The starting design is a nanobody directed at a Bet V I allergen from Sordariomycetes.

Target sequence: MDKEKTHEVVRVIDAPVSEVWAIISAFGSERLWFPGVVKSSLDGFGIGAVRTLTFDNGTVVHERLEVADPQTHTIRYLILDGVPNTTNPRGTLRPNGIEGDKTEFSWSGASDWTDPSFKPVLAGILDEMFKGCMDAVAQKLK

Starting nanobody: QVQLVETGGGLVQPGGSLRLSCTASGFKFSMFFITWYRQAPGKQRELVAVILVDRDYTNYTDSVRGRFTISRDNTKNMVYLQMNSLKPEDTAVYYCNVLFTNSWGQGTQVTVSS

Predicted complex (target, then binder):
Amino acid sequence: MDKEKTHEVVRVIDAPVSEVWAIISAFGSERLWFPGVVKSSLDGFGIGAVRTLTFDNGTVVHERLEVADPQTHTIRYLILDGVPNTTNPRGTLRPNGIEGDKTEFSWSGASDWTDPSFKPVLAGILDEMFKGCMDAVAQKLK
Amino acid sequence: QVQLVETGGGLVQPGGSLRLSCTASGFKFSMFFITWYRQAPGKQRELVAVILVDRDYTNYTDSVRGRFTISRDNTKNMVYLQMNSLKPEDTAVYYCNVLFTNSWGQGTQVTVSS
Repeated sequence: MDKEKTHEVVRVIDAPVSEVWAIISAFGSERLWFPGVVKSSLDGFGIGAVRTLTFDNGTVVHERLEVADPQTHTIRYLILDGVPNTTNPRGTLRPNGIEGDKTEFSWSGASDWTDPSFKPVLAGILDEMFKGCMDAVAQKLK
Repeated sequence: QVQLVETGGGLVQPGGSLRLSCTASGFKFSMFFITWYRQAPGKQRELVAVILVDRDYTNYTDSVRGRFTISRDNTKNMVYLQMNSLKPEDTAVYYCNVLFTNSWGQGTQVTVSS
């Protein structure tokens, strides 16, 4: 089923996919790598678990894990707090190993839209956020 | 929790200007998007403008681009929305918020009417 993708960032990380996966799949421990997160926790186990991310300004975000597949290195989460002008906003992470012990790391956001005129603004926001988070993963692995 | 308070709304004629203020207190931002939203009667709340406090990034919805300017003063822990060339369709309650949060203040009413 085609989801209406808002934005996708693809970056090459100079590290093996197993190492990228180890960082991004540490559900509940995002305070160790995710920029600005000062507390993190996981309620539940596996698919359906909800991670809670507390940022250094006090912002709290809740995300339900829908896909966490180590065979395809795929993570998908639903943003329970919502995103303006959307329904069912989701993020998908997919690192893929490539030659030279490197990783092609894709991060995308998708949702249904109640007013798609704001899609370009959200795409710009996601571009900045995803690139910043990918830089943090790359830095961790140097 | 983040506490954001909106001020600066009022009644203005078409073509006029207003400057809205958003006060954030008690903490240091790092990777945060402070946003202005607006909600007209009977309509959904919509994004207007966004600023990333730590970096030189701003963006706007098309209907306000070129007329509205979002800015910050980190020494006062303030975010501003300068609204020029106001039109009746800009009439709404304006809110500032941290993007992706459900915590909303009372907002500030902007009314553009002759």

The nanobody, numbered sequentially along its chain, straddles two neighbouring surfaces. Its F33, V50, Y57 and L99 lie against a target helix bearing G124, I125, E128 and M129, while F100 reaches the target's V83. Alongside, its S30 and F32 meet the target's loop at D56 and N57. All structures and outcomes here are computed rather than measured, with each change judged by how a structure prediction model scores the interface.

The first variant changes T to Y at position 101, in CDR3, and predicted affinity is lower. The threonine rests against the target's T59, whereas with tyrosine the model cannot place the nanobody reliably. A rigid ring may fit poorly here, though no dependable structure shows this.

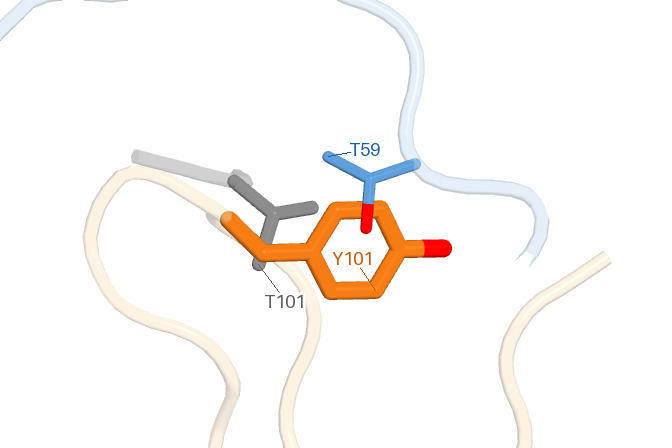
T to Y at position 101 near the target's T59, with the old side chain gray, the new one orange and target residues blue. The close-ups each come from a single predicted structure, whose polar contacts are dashed; the text follows the consensus of the predictions, so the two can differ.

Next door, F to W at position 100 is predicted to be neutral. Phenylalanine touches the target's V83, L122 and M129. Tryptophan keeps V83 and M129 and trades L122 for I79 and L126, while the binder's F33 loses touch with E128. This hydrophobic patch seems to accept either ring, so phenylalanine stays.

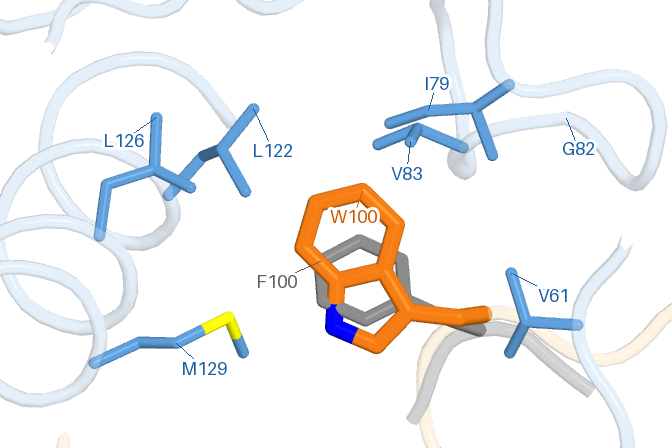
F to W at position 100, among target residues including I79, V83, L122, L126 and M129.

With F to Q at position 33, in CDR1, the nanobody is less likely to bind, by the model. The phenylalanine spans I125, E128 and M129 on the target helix, and the variant has no trustworthy docking. A polar amide is probably a poor cover for this largely nonpolar surface.

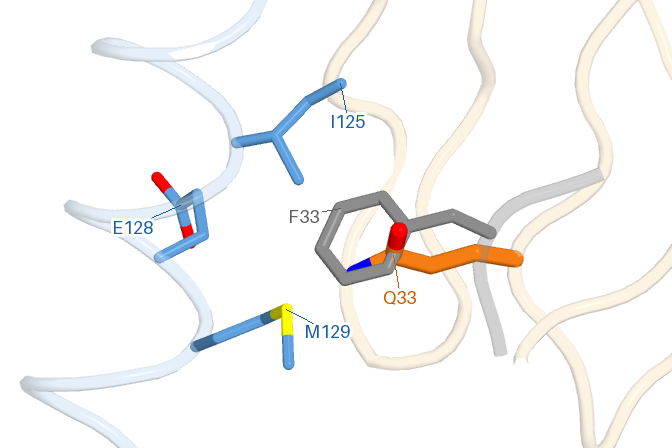
F to Q at position 33, laid onto the earlier design's pose beside the target's I125, E128 and M129.

Changing F to N at position 32, also in CDR1, leaves predicted affinity about the same. The ring lies against the target's F55 and N57. Asparagine gives up F55 but hydrogen-bonds to N57, while the binder's S30 loses its bond to D56. Gains and losses may cancel, and the starting design remains the parent sequence.

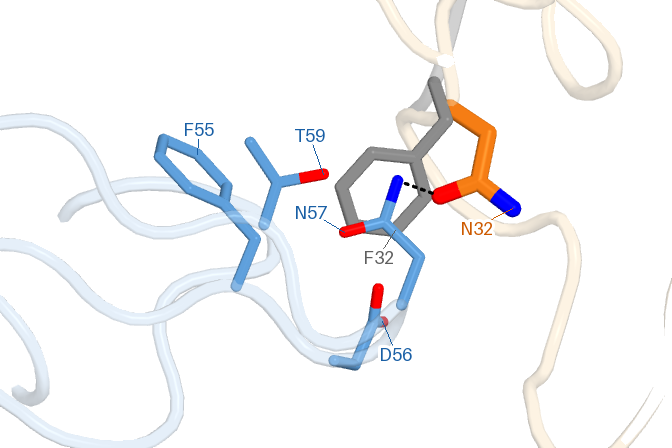
F to N at position 32, with the target's F55, D56, N57 and T59.

The CDR1 replacement F to D at position 29 is predicted to strengthen binding. Neither side chain makes a steady contact with the target. Around it, the binder's K28 now touches D56, while F27 leaves N57 and F33 leaves E128. An effect on the loop's shape is plausible, but the contacts do not explain the gain. This variant becomes the parent sequence.

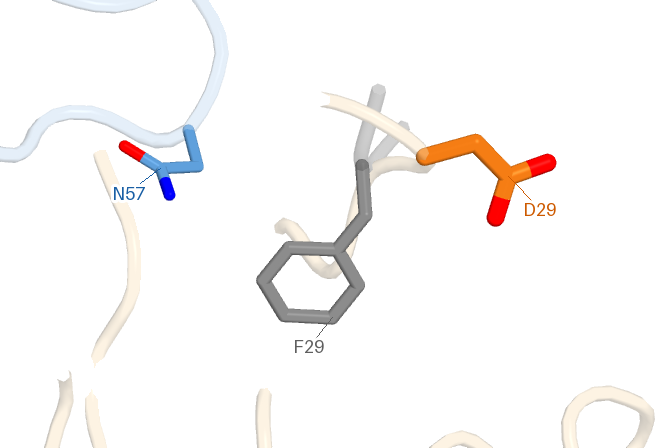
F to D at position 29, with the target's N57.

Combining F to Y at position 32, L to F at position 52 in CDR2, and F to W at position 100 gives a variant that is inferior by the score. In the parent sequence these positions touch the target's N57, E128, and V83 with M129, respectively, but the variant's placement is uncertain. Each side chain grows, so crowding is possible, although no single replacement can be blamed.

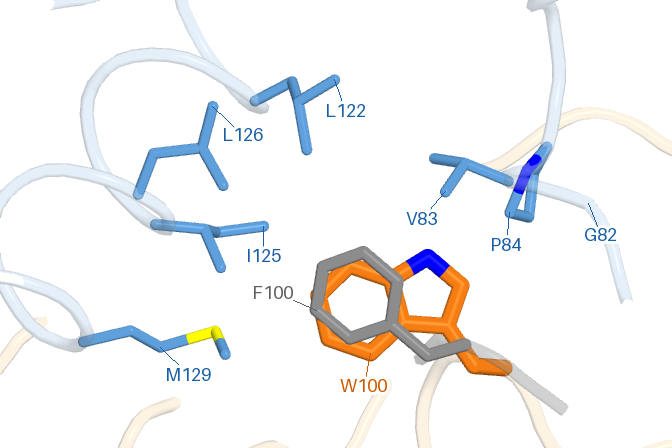
F to W at position 100, with target residues including V83, P84, I125 and M129.

The next variant brings together F to N at position 32, R to G at position 55 in CDR2, and T to R at position 101, and predicted affinity is much higher. N32 hydrogen-bonds to the target's N57, which phenylalanine only touched. R101 reaches the target's G58, where threonine had no steady partner in the parent sequence. The backbone at binder positions 29 and 30 also gains hydrogen bonds to D56, despite D29 now sitting near that like charge.

Glycine at 55 gives up a salt bridge to the target's E128, so that bridge is evidently dispensable in this setting. A better fit to the target loop may account for the gain, but the credit cannot be divided, and N32 alone was neutral in the starting design. All three replacements are carried forward.

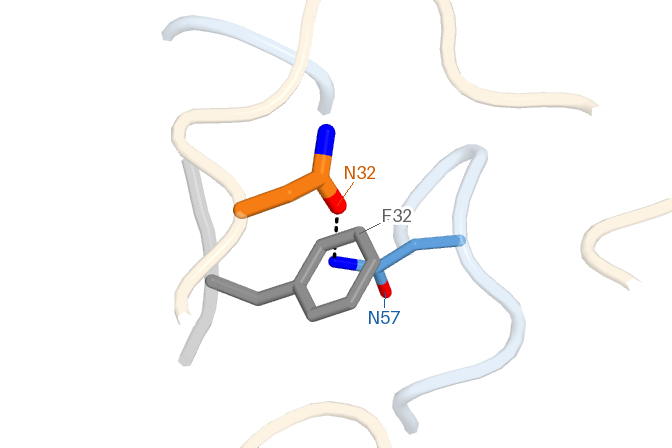
F to N at position 32, beside the target's N57.

In CDR2, Y to S at position 57 is predicted to be strongly deleterious. Tyrosine lies across the target's G124, I125 and E128 and hydrogen-bonds to the backbone of V121. Serine holds none of these contacts, and the binder's F33 and V98 lose M129 and N57, respectively. Glycine leaves a flat place on a helix, which a ring can cover but serine is probably too short to reach.

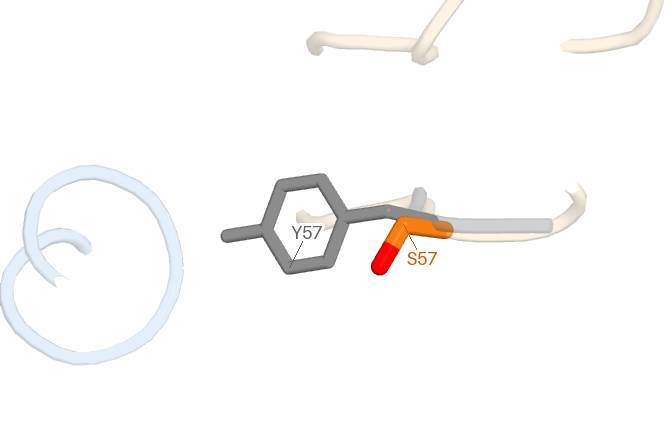
Y to S at position 57, with the old binder laid onto the new pose and no target residue close enough to be drawn.

Replacing K with G at position 28, in CDR1, is predicted to be beneficial. Both residues only graze the target's D56, but the binder's S30 gains a hydrogen bond to the backbone of G36. Glycine's flexibility may help the loop settle, and it joins the parent sequence.

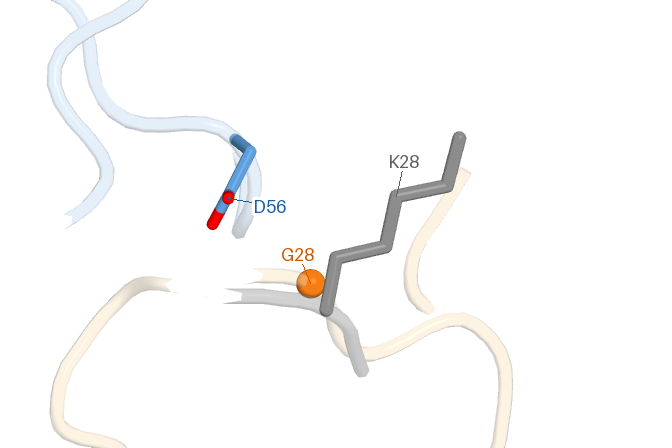
K to G at position 28, near the target's D56.

S to E at position 30, further along CDR1, is predicted to weaken binding greatly. Serine hydrogen-bonds to the target's D56 through both side chain and backbone, and also to the backbone of G36. Glutamate loses these bonds and merely touches G36. It is longer, cannot donate as a hydroxyl does, and brings negative charge toward an aspartate, any of which could contribute.

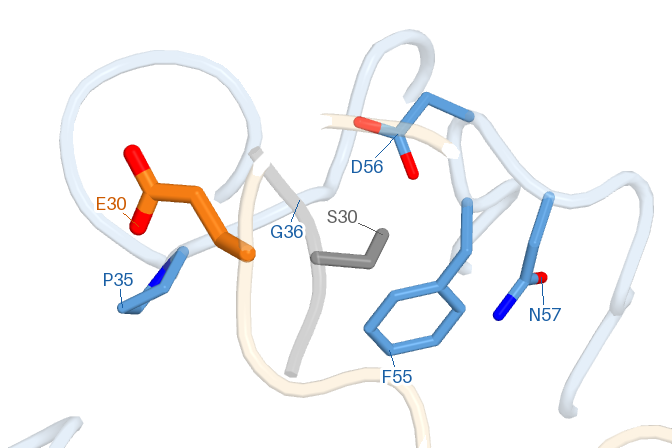
S to E at position 30, with the target's P35, G36, F55, D56 and N57.

For Y to W at position 57, predicted affinity is lower. Tryptophan still covers the target's G124, I125 and E128, but the hydrogen bond to the V121 backbone disappears. Together with the serine result, this suggests that both the ring and the hydroxyl of tyrosine matter.

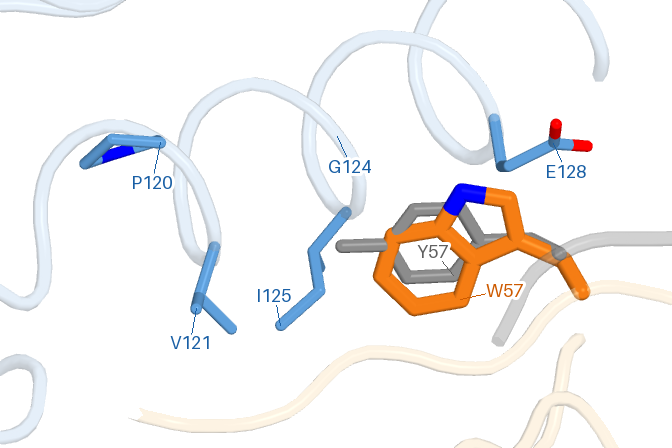
Y to W at position 57, against the target's P120, V121, G124, I125 and E128.

A CDR1 variant with D to Y at position 29, N to L at position 32 and F to W at position 33 is far inferior by the score. Y29 loses the backbone hydrogen bond to the target's D56 and only brushes P35, G36 and D56. L32 cannot keep the bond to N57, while W33 retains the helix contacts of phenylalanine. The bonds from the binder's S30 to G36 and Y57 to V121 also go. Lost polar contacts are a likely cause, though the replacements cannot be judged separately.

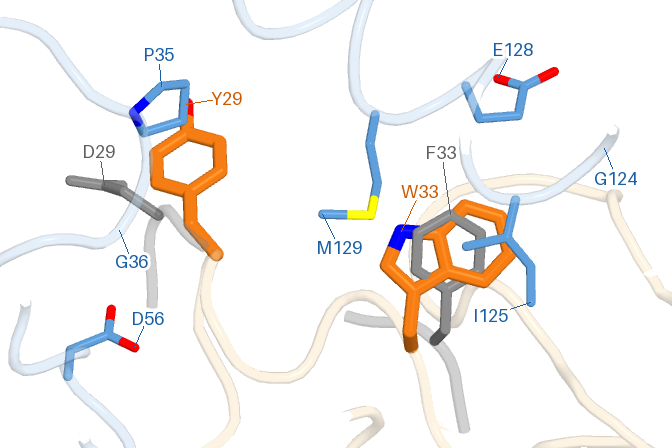
F to W at position 33 and D to Y at position 29, with target residues including P35, D56, I125, E128 and M129.

With F to M at position 33, the design is much less likely to bind, by the model. Methionine keeps the target's I125 and E128 but misses M129, and the binder's Y57 loses I125. Hydrophobicity alone seems insufficient, perhaps because a flexible chain cannot reproduce the ring's broad face.

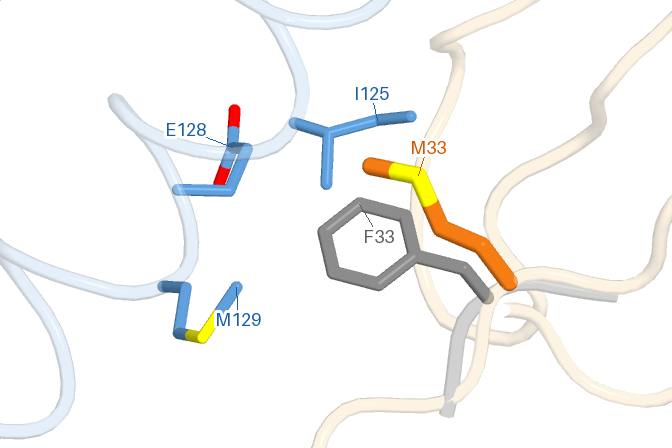
F to M at position 33, facing the target's I125, E128 and M129.

Pairing L to Y at position 52 with V to I at position 98, in CDR3, is predicted to strengthen binding. Tyrosine touches the target's E128 as leucine did, while isoleucine only skims N57 and T59, where valine rested against N57. The clearer changes are nearby. The binder's R101 hydrogen-bonds to the N57 backbone, M31 shifts from E128 to G132, and S30 lets go of G36. The benefit may therefore be indirect and cannot be assigned to either replacement. Both enter the parent sequence.

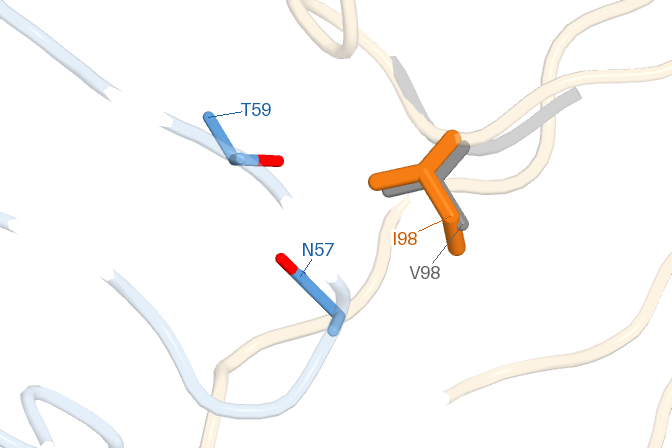
V to I at position 98, beside the target's N57 and T59.

S to T at position 30 is predicted to be deleterious. Threonine preserves serine's hydrogen bonds to the target's D56 and its contact with N57, adds a bond to the G36 backbone, and touches F55. The contacts do not explain the loss, though the branched side chain might strain a tight site.

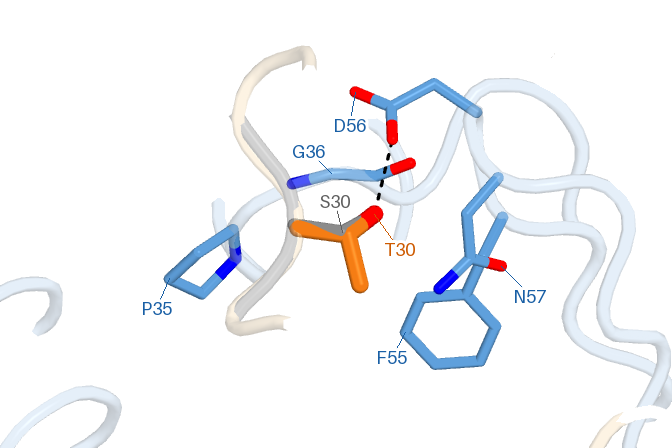
S to T at position 30, with the target's P35, G36, F55, D56 and N57.

When F becomes L at position 33, predicted affinity is much lower. Leucine retains only the target's I125, losing E128 and M129. The binder's M31 moves from G132 to E128 and S30 gains contacts with F55 and D56, evidently without compensating. As with glutamine and methionine, the likely shortfall is the missing ring.

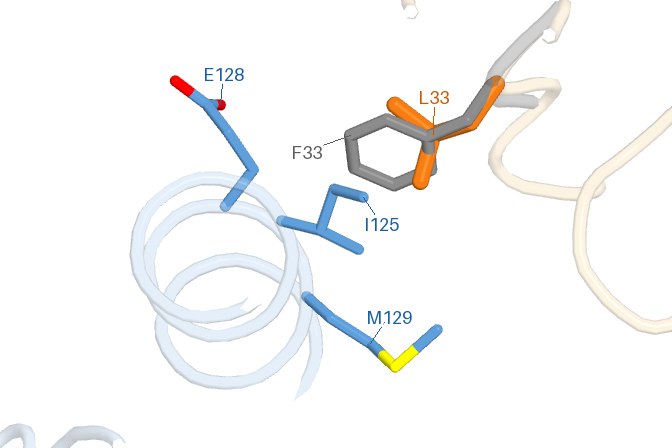
F to L at position 33, facing the target's I125, E128 and M129.

The best design overall is thus the parent sequence carrying G28, D29, N32, Y52, G55, I98 and R101. It is far superior to the start by the score, and its interface is predicted with confidence.

Final nanobody: QVQLVETGGGLVQPGGSLRLSCTASGFGDSMNFITWYRQAPGKQRELVAVIYVDGDYTNYTDSVRGRFTISRDNTKNMVYLQMNSLKPEDTAVYYCNILFRNSWGQGTQVTVSS

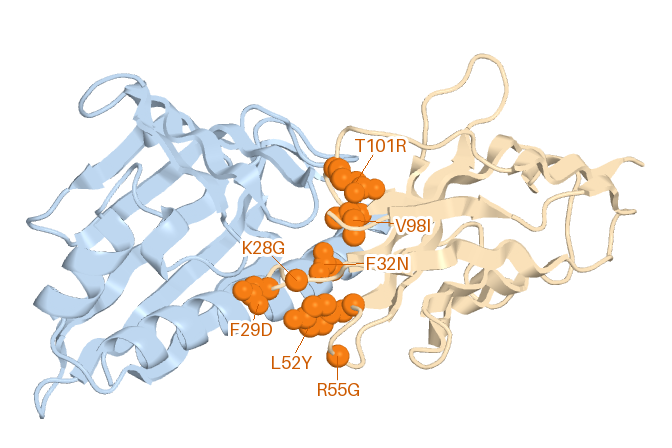
The whole final complex, with the target pale blue, the binder pale orange and the side chains that differ from the start as orange spheres.

Against this target, the predictions favor aromatic cover on the helix and small polar side chains at the adjacent loop. On the binder, position 33 does best with phenylalanine across the target's I125, E128 and M129, and position 57 with tyrosine, lying over G124 and bonding to the V121 backbone. Position 100 accepted either phenylalanine or tryptophan near V83 in the starting design. At the target's D56 and N57, the model prefers serine at binder position 30, supported by glycine at 28 and aspartate at 29. Asparagine at 32 and arginine at 101 bond to N57, although their benefit appears only in combination, as does that of Y52 and I98.

The predictions argue against removing the ring at 33, giving up tyrosine at 57, enlarging serine at 30 even to threonine, and putting tyrosine at 101. They do not require a salt bridge to the target's E128.